The target was an outer membrane beta-barrel protein from Flavobacteriaceae. The site spanned several strands and their neighboring loops, a surface that mixes hydrophobic side chains with acidic ones.

Target sequence: MTSKLKLLTTLMILFSIADTYCQNFEFGVSGGLLNGSSRVMENNASASYSDTGFYLGLYSKIQLNKKIMIIPEIDYGNLNDSSFGFLSARVGYYLNHSFYLQGGGQMTYLFDVLNDEISKTGLDLSLGIGYDITNKFNIQARYALELTNRIKEPTTDVKGKFNWLHIGLGYTF

Starting nanobody (VHH): QVQLVESGGGLVQAEGSLRLSCLVSGDMDNMFFKGWYRQAPGKQREFVARILAAGRIYYADSVRGRFTISKDNSKKTLYLQMGSLQPEDTAVYYCRLFNFRSYWGQGTQVTVSS

Co-folded model of the target and the binder:
Amino acid sequence: MTSKLKLLTTLMILFSIADTYCQNFEFGVSGGLLNGSSRVMENNASASYSDTGFYLGLYSKIQLNKKIMIIPEIDYGNLNDSSFGFLSARVGYYLNHSFYLQGGGQMTYLFDVLNDEISKTGLDLSLGIGYDITNKFNIQARYALELTNRIKEPTTDVKGKFNWLHIGLGYTF
Amino acid sequence: QVQLVESGGGLVQAEGSLRLSCLVSGDMDNMFFKGWYRQAPGKQREFVARILAAGRIYYADSVRGRFTISKDNSKKTLYLQMGSLQPEDTAVYYCRLFNFRSYWGQGTQVTVSS
């Protein structure tokens, strides 16, 4: 049996395995309103700012049982020409057939920040809710609290953090 | 909407001084950080000095002790006082503000002759 035939046979087997799991594994697109807020704190002094723009995302729904799903998502966000990346993995828990709570982790990336300014990467705790309007359309809201400090200087007591609010619609294929 | 205009660049002899100004049209107070960067010919843009929102100031090692960053909120102006200038300080100097929206000035040329 030639190497090409073995490769084709292997690919056909892998495709069959993936097809078997399709009903528990869905993909979708999302988009909506993104609000970002920032806070810098030092010696009991603080300053804050917020702005609003949009996000677009690609997600999957991995249904573990009737109540529990996992939602990995990658997002692009924009606040008036400043660009951000988001990678999240959230657990959804259905309280009924349409309404769910969600929570998980999120990593954020600041595209418009130079390496020597502040940390481009941050880790967040995400909490939120969602509602399946139909089998294909959903609406959700989630809030992310940054757990990391954006200030790079390790000997300073200055803290800089970003928090995020995603409110949007999803369409599952 | 925020616009930045740098001024105060020019030609100066080594060991001389210059003061750069960045006039901010719009809100300057609510920035995560404010700063100055520079780009020499054929090199990457590099950090010079930064003020964080809470007031903490940072300098690049190459300019510490020679340059001073300051601001005047009433005049909506960010300053860079440059002293003991050397030929290697020759670059285009840029004003930068950041608060989720990224703002850069067009730059002002500083040339230090030996």

All structures and binding outcomes here were computational predictions, not measurements. Residues are numbered sequentially along each chain, without an antibody numbering scheme. Each trial mutated the best nanobody so far, called the reference, and was compared with it.

## Trial 1: R101Q

R101Q, in CDR3, was predicted to impair binding. The arginine had formed a salt bridge with target D51, which glutamine replaced with a hydrogen bond while keeping the contacts with target N80 and S82. Losing the charge pair may explain the result, though framework packing against target L114 also disappeared.

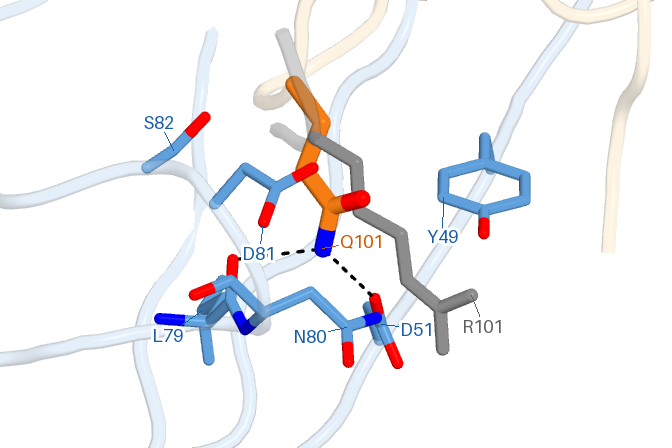
R101Q, with the old side chain in gray, the new one in orange and target residues, including D51, N80 and S82, in blue. In every panel, a dashed line is a polar contact in that particular model; the description keeps to bonds found in a majority of the models.

## Trial 2: N99S

N99S left predicted binding about the same and was not kept. This CDR3 asparagine had packed against target Y49 and hydrogen-bonded to it, whereas the shorter serine only grazed target F162. New contacts elsewhere, including a salt bridge from binder R50 to target E153, may have compensated.

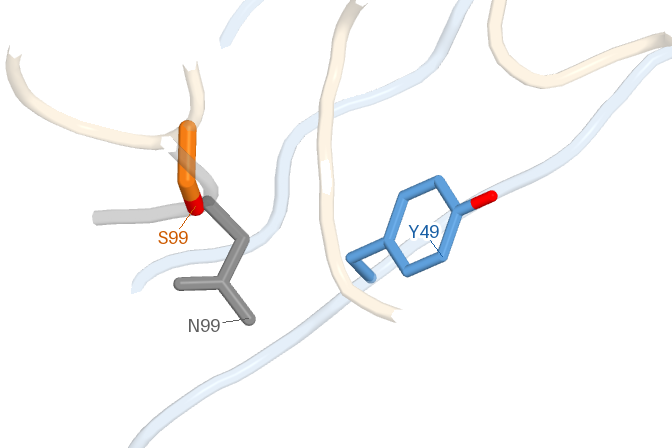
N99S beside target Y49.

## Trial 3: N30R+A54L

The calculation favored N30R+A54L, which became the reference. In CDR2, alanine had scarcely reached the target, while leucine lay across its V40, M41, E42, A45, S46 and A47. In CDR1, arginine made less contact with target Y49 than asparagine had. Leucine's broader packing seemed the likelier source of the gain, but neither mutation was tested alone.

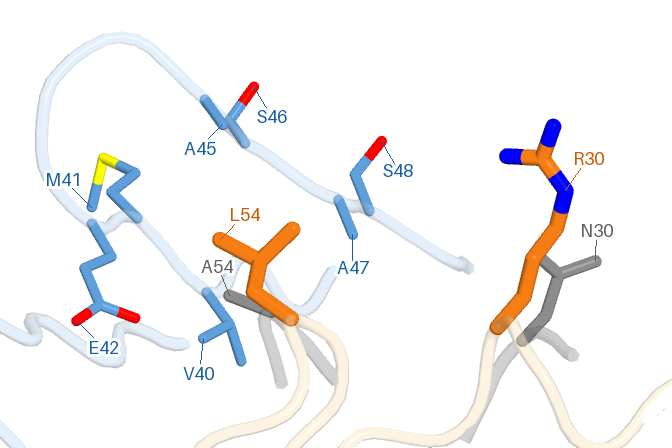
A54L and N30R with target V40, M41, E42 and A45 to S48.

## Trial 4: R50G+F98L+F100R

R50G+F98L+F100R made the nanobody far less likely to bind, by the model. In the reference, binder R50 rested against target E117, while CDR3's F98 and F100 covered a largely hydrophobic surface including target L79, F84, V113 and F162. The variant could not be placed reliably, so its contacts were unknown. Putting a charge on that surface while trimming two other side chains was plausibly too disruptive.

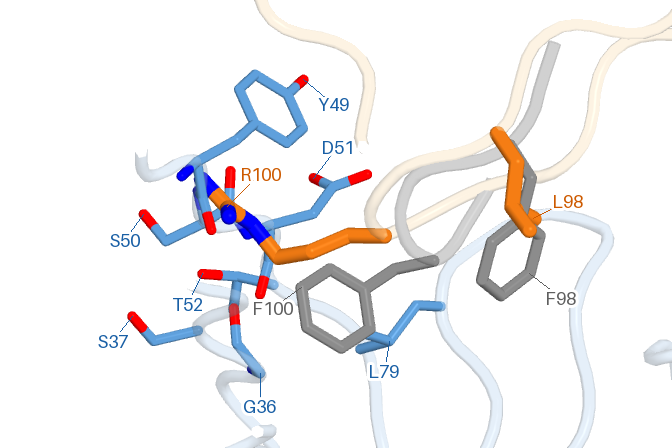
F100R and F98L laid onto the earlier design's pose, near target G36, Y49, D51 and L79.

## Trial 5: R101P

R101P was disfavored by the calculation. In this reference the CDR3 arginine only brushed target S82, and proline lightly touched target D81 and S82, so the contacts explained little. Proline may have constrained the loop, and, like glutamine earlier, it removed a positive charge near acidic target residues.

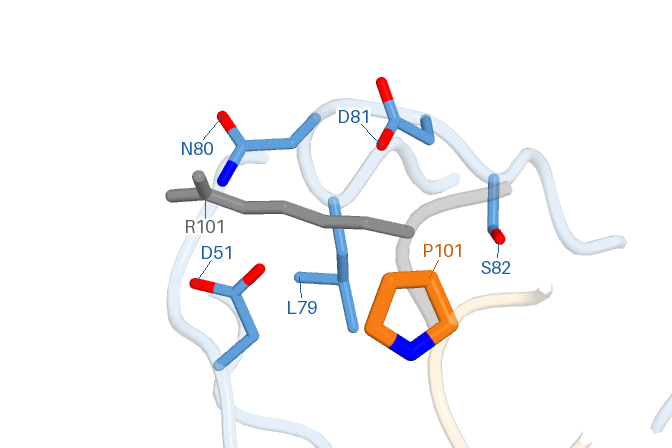
R101P near target D51, D81 and S82.

## Trial 6: Y58F

Y58F was predicted to improve binding and was carried forward. Without its hydroxyl, this CDR2 ring still lay against target E153 and also met target T156. Framework F47 gained a backbone hydrogen bond with target D116. A less polar ring may have settled more easily against the loop.

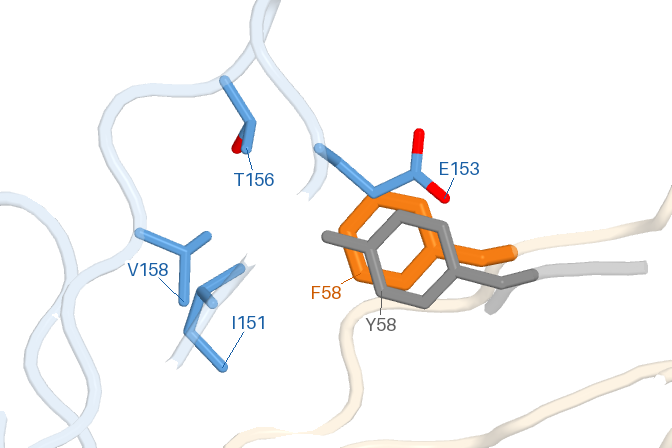
Y58F with target I151, E153, T156 and V158.

## Trial 7: F32I

By the model, F32I was about as likely to bind as the reference, which stayed in place. The CDR1 phenylalanine had reached target S38, V40, I118, I151, G160 and F162, of which isoleucine kept only S38 and V40. New hydrogen bonds from binder D29 and R30, and a salt bridge from binder R50 to target E117, may have offset the lost packing.

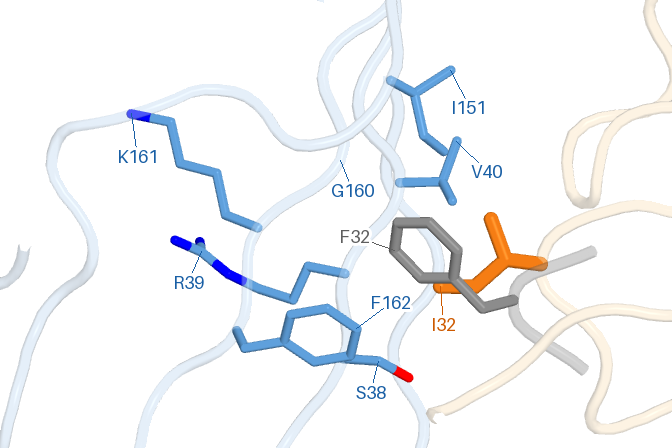
F32I among target S38, V40, I151, G160 and F162.

## Trial 8: F100Y

The calculation strongly disfavored F100Y. Phenylalanine had sat against target G36, S37, S38 and W164, with a backbone hydrogen bond to target S82. Tyrosine lost these contacts, kept those with target L79, F84 and F162, and hydrogen-bonded to target D51. Binder R50 and R96 also lost hydrogen bonds to the target backbone. The added hydroxyl apparently did not fit where the plain CDR3 ring had been.

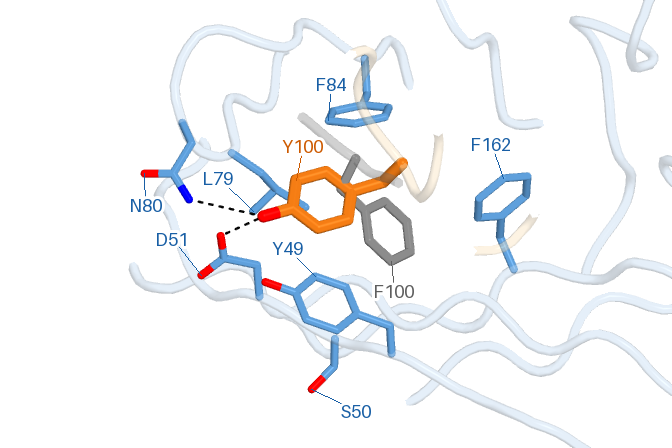
F100Y with target Y49, D51, L79, F84 and F162.

## Trial 9: L54A+F58K+N99S

L54A+F58K+N99S was predicted to impair binding severely. Alanine gave up leucine's broad packing around target V40, lysine hardly reached target E153, and serine lost asparagine's hydrogen bond to target S38. Since N99S had been neutral in an earlier background, the CDR2 mutations were the likelier cause, though their effects could not be separated.

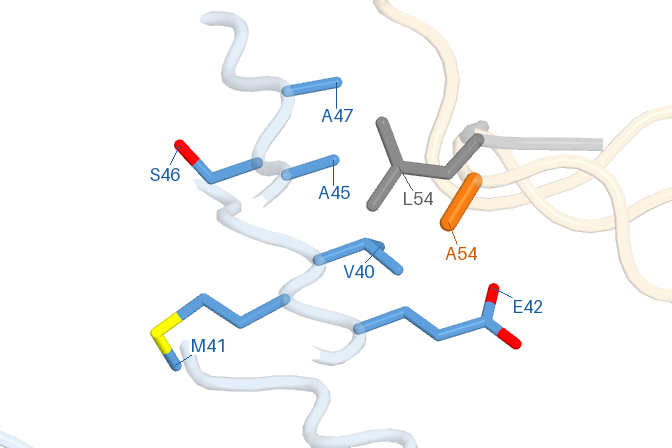
L54A facing target V40 to E42 and A45 to A47.

## Trial 10: F32A+R50A

With F32A+R50A, binding was far less likely by the model, and no reliable complex emerged. The mutations removed the CDR1 ring that had spanned target V40, I118 and F162, and the CDR2 arginine that had hydrogen-bonded to the backbone of target D116 and E117. Alanine was probably too small for either role, but either loss could have dominated.

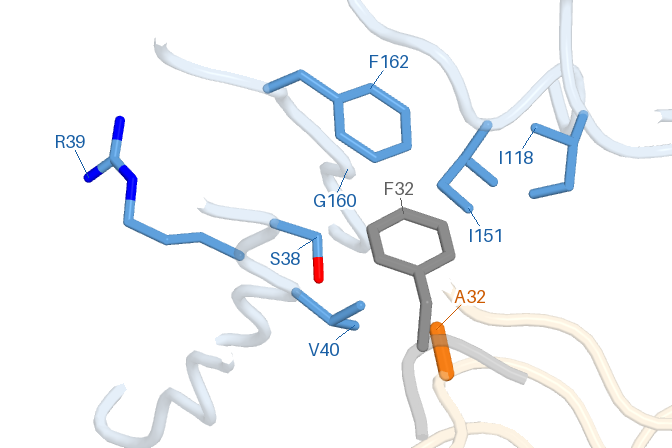
F32A with target S38, V40, I118, I151 and F162.

## Trial 11: L52Y+F100G

L52Y+F100G made little difference to predicted binding and was not adopted. Glycine lost all of the CDR3 phenylalanine's packing, retaining only the backbone hydrogen bond to target S82. In CDR2, tyrosine kept leucine's contact with target I151, traded target V40 for I118, and hydrogen-bonded to target E153. Those gains may have balanced the loss, or leaving the phenylalanine's space empty may have cost less than adding a polar group there.

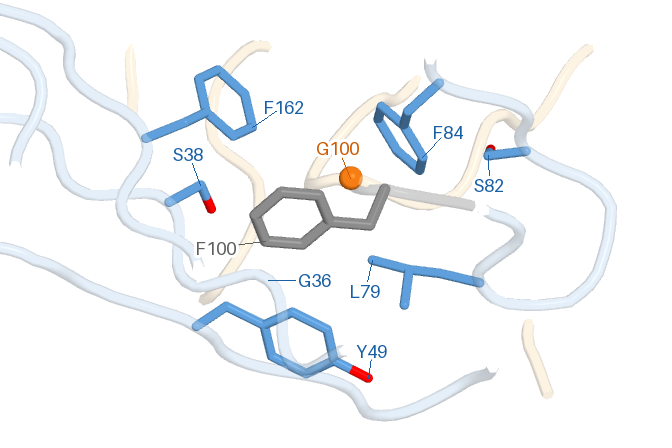
F100G with target G36, S38, L79, S82, F84 and F162.

## Trial 12: F33L+N99Q+S102D

F33L+N99Q+S102D was favored by the calculation and became the reference. In CDR3, S102 had only skimmed the target. Aspartate paired backbone to backbone with target D112, packed against V113 and hydrogen-bonded to the backbone of L114 in the same loop. Binder Q99 preserved the contacts with target S38 and Y49, while CDR1's L33 kept target I118 but lost E117. The new loop contacts offered the most plausible explanation, although no mutation was isolated.

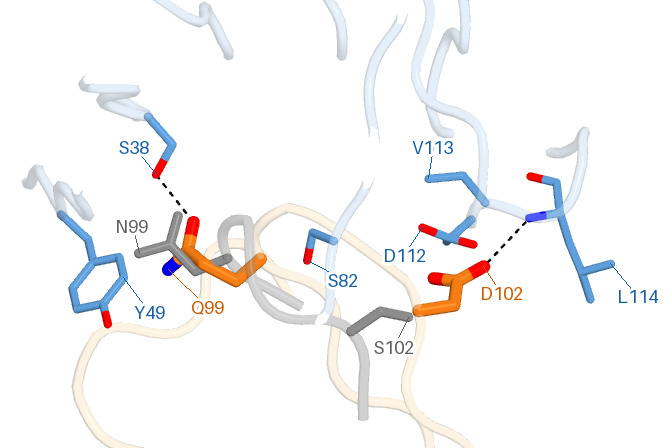
N99Q and S102D with target S38, Y49, S82 and D112 to L114.

## Trial 13: F32P

F32P made binding less likely, by the model. Proline retained only target V40 from the broad patch under the CDR1 ring. Isoleucine had shed much of that patch without penalty, so the difference may have come from proline's rigid backbone or the absence of compensating contacts.

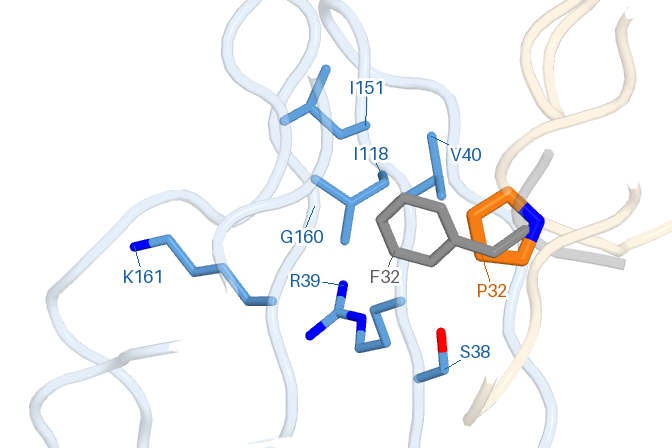
F32P among target S38, V40, I118, I151 and G160.

## Trial 14: L52M+D102V

The calculation disfavored L52M+D102V. Valine preserved the backbone pairing with target D112 and the packing on V113, but lost the hydrogen bond to the target's L114 backbone, which a nonpolar side chain cannot accept. In CDR2, methionine contacted target I151 instead of V158. The result was consistent with a useful role for the aspartate, though methionine may have contributed.

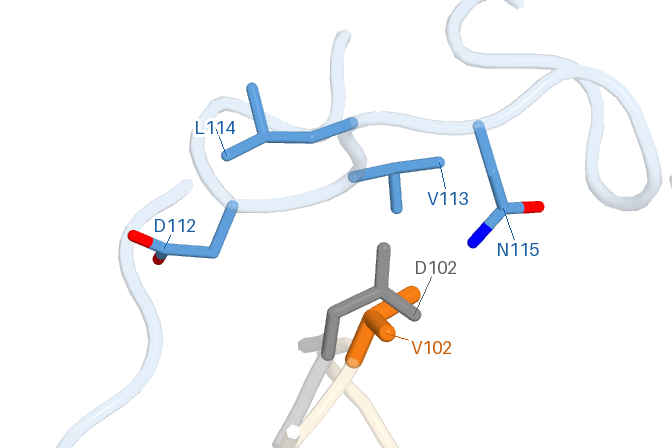
D102V alongside target D112 to N115.

## Trial 15: R56P+F98R

R56P+F98R was predicted to impair binding greatly. Proline removed a CDR2 salt bridge to target E42. In CDR3, arginine gained a salt bridge to target D116 and hydrogen bonds to the target backbone, but lost phenylalanine's packing against target L110 and F162. The new polar contacts apparently could not make up for the combined losses.

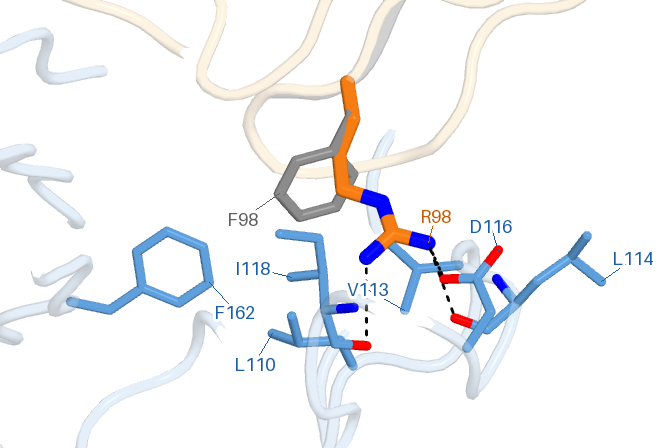
F98R with target L110, V113, D116, I118 and F162.

## Trial 16: R30E+R96P

By the model, R30E+R96P was less likely to bind. Binder R30 had rested on target Y49, and R96 in CDR3 had formed salt bridges with target D116 and E117. Neither replacement held a steady contact, and the nanobody shifted on the target. Making the binder more negative probably suited this acidic site poorly, and proline may also have distorted CDR3.

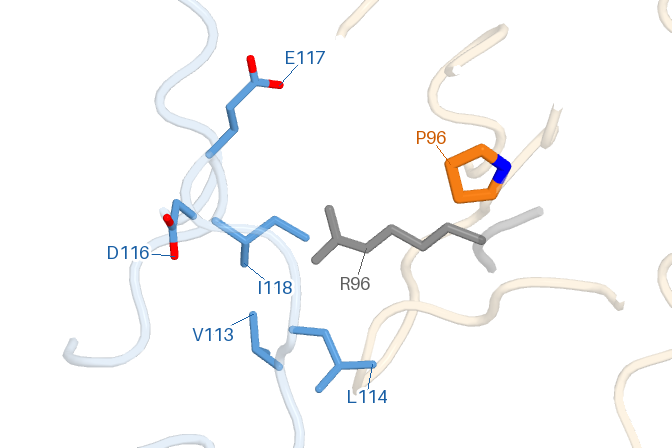
R96P near target V113, L114 and D116 to I118.

## Trial 17: R50K

The calculation was essentially indifferent to R50K, so arginine stayed. Lysine kept this CDR2 position's salt bridges to target E117 and E153, though not its packing against them. That suggested the positive charge mattered more here than the exact shape.

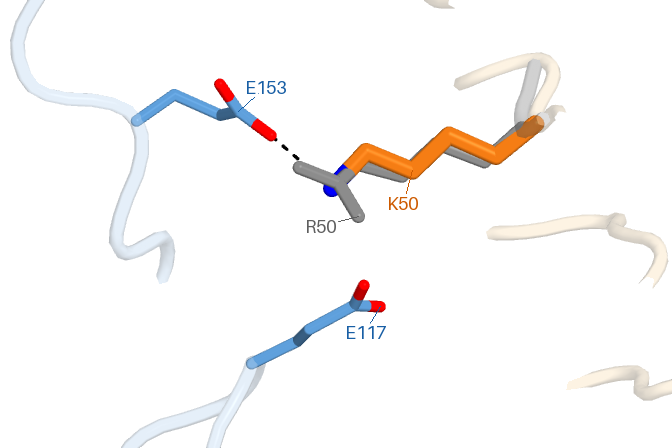
R50K with target E117 and E153.

## Trial 18: F58R

F58R was predicted to improve binding and was kept. By now the CDR2 phenylalanine only grazed target E153 and T155, whereas arginine formed a salt bridge with target E117. Framework Y37 switched from target E117 to D116 and L114. Lysine had made no such bridge in trial 9, perhaps because of its shorter reach or the different accompanying mutations.

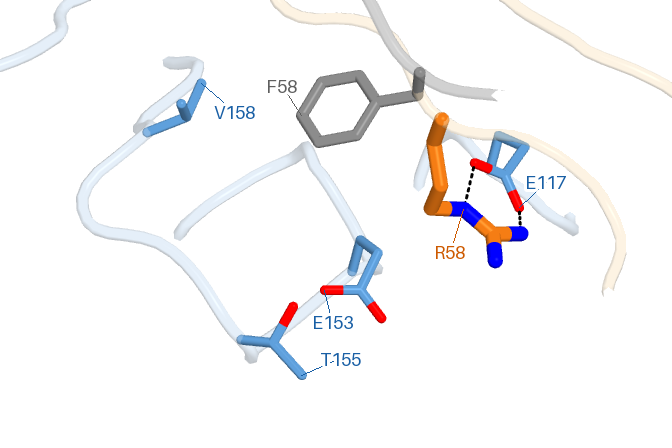
F58R with target E117, E153, T155 and V158.

## The final design

The best design came from trial 18 and carried N30R+F33L+A54L+Y58R+N99Q+S102D relative to the starting nanobody. By the model, it was far more likely to bind than the start, and its interface was predicted with confidence.

Final sequence: QVQLVESGGGLVQAEGSLRLSCLVSGDMDRMFLKGWYRQAPGKQREFVARILALGRIRYADSVRGRFTISKDNSKKTLYLQMGSLQPEDTAVYYCRLFQFRDYWGQGTQVTVSS

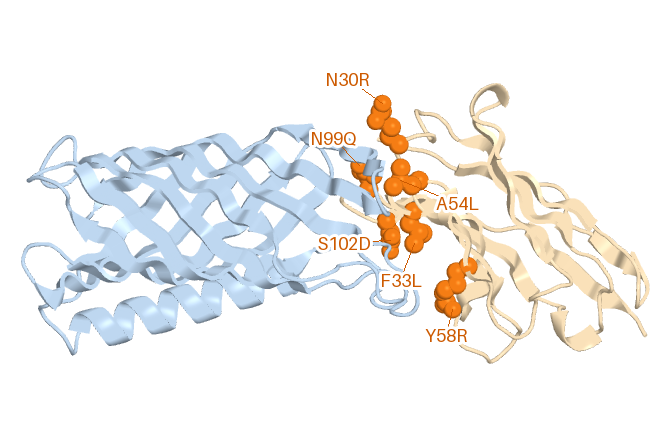
The final complex, with the target in pale blue, the binder in pale orange and side chains that differ from the start as orange spheres.

## What this target wants from a binder

The predictions favored hydrophobic packing across the target's strands and nearby loops. Binder L54 covered target V40 to E42 and A45 to A47, while binder F32, F98 and F100 gathered around target F162. There was some latitude: position 32 accepted isoleucine, and position 100 tolerated glycine when paired with L52Y.

Around this patch, the predictions favored positive side chains facing the target's acids. Binder R50 and R58 met target E117, with lysine also acceptable at 50, and binder R56, R96 and R101 met target E42, D116 and D112, respectively. The preferred design also had an aspartate at binder position 102, hydrogen-bonded to the backbone of the target's loop.

The clearest things to avoid, by the model, were tyrosine at binder position 100, proline at 32, and glutamine or proline at 101. Combinations that put arginine in place of the CDR3 phenylalanines, or stripped several contacting side chains at once, were also strongly disfavored.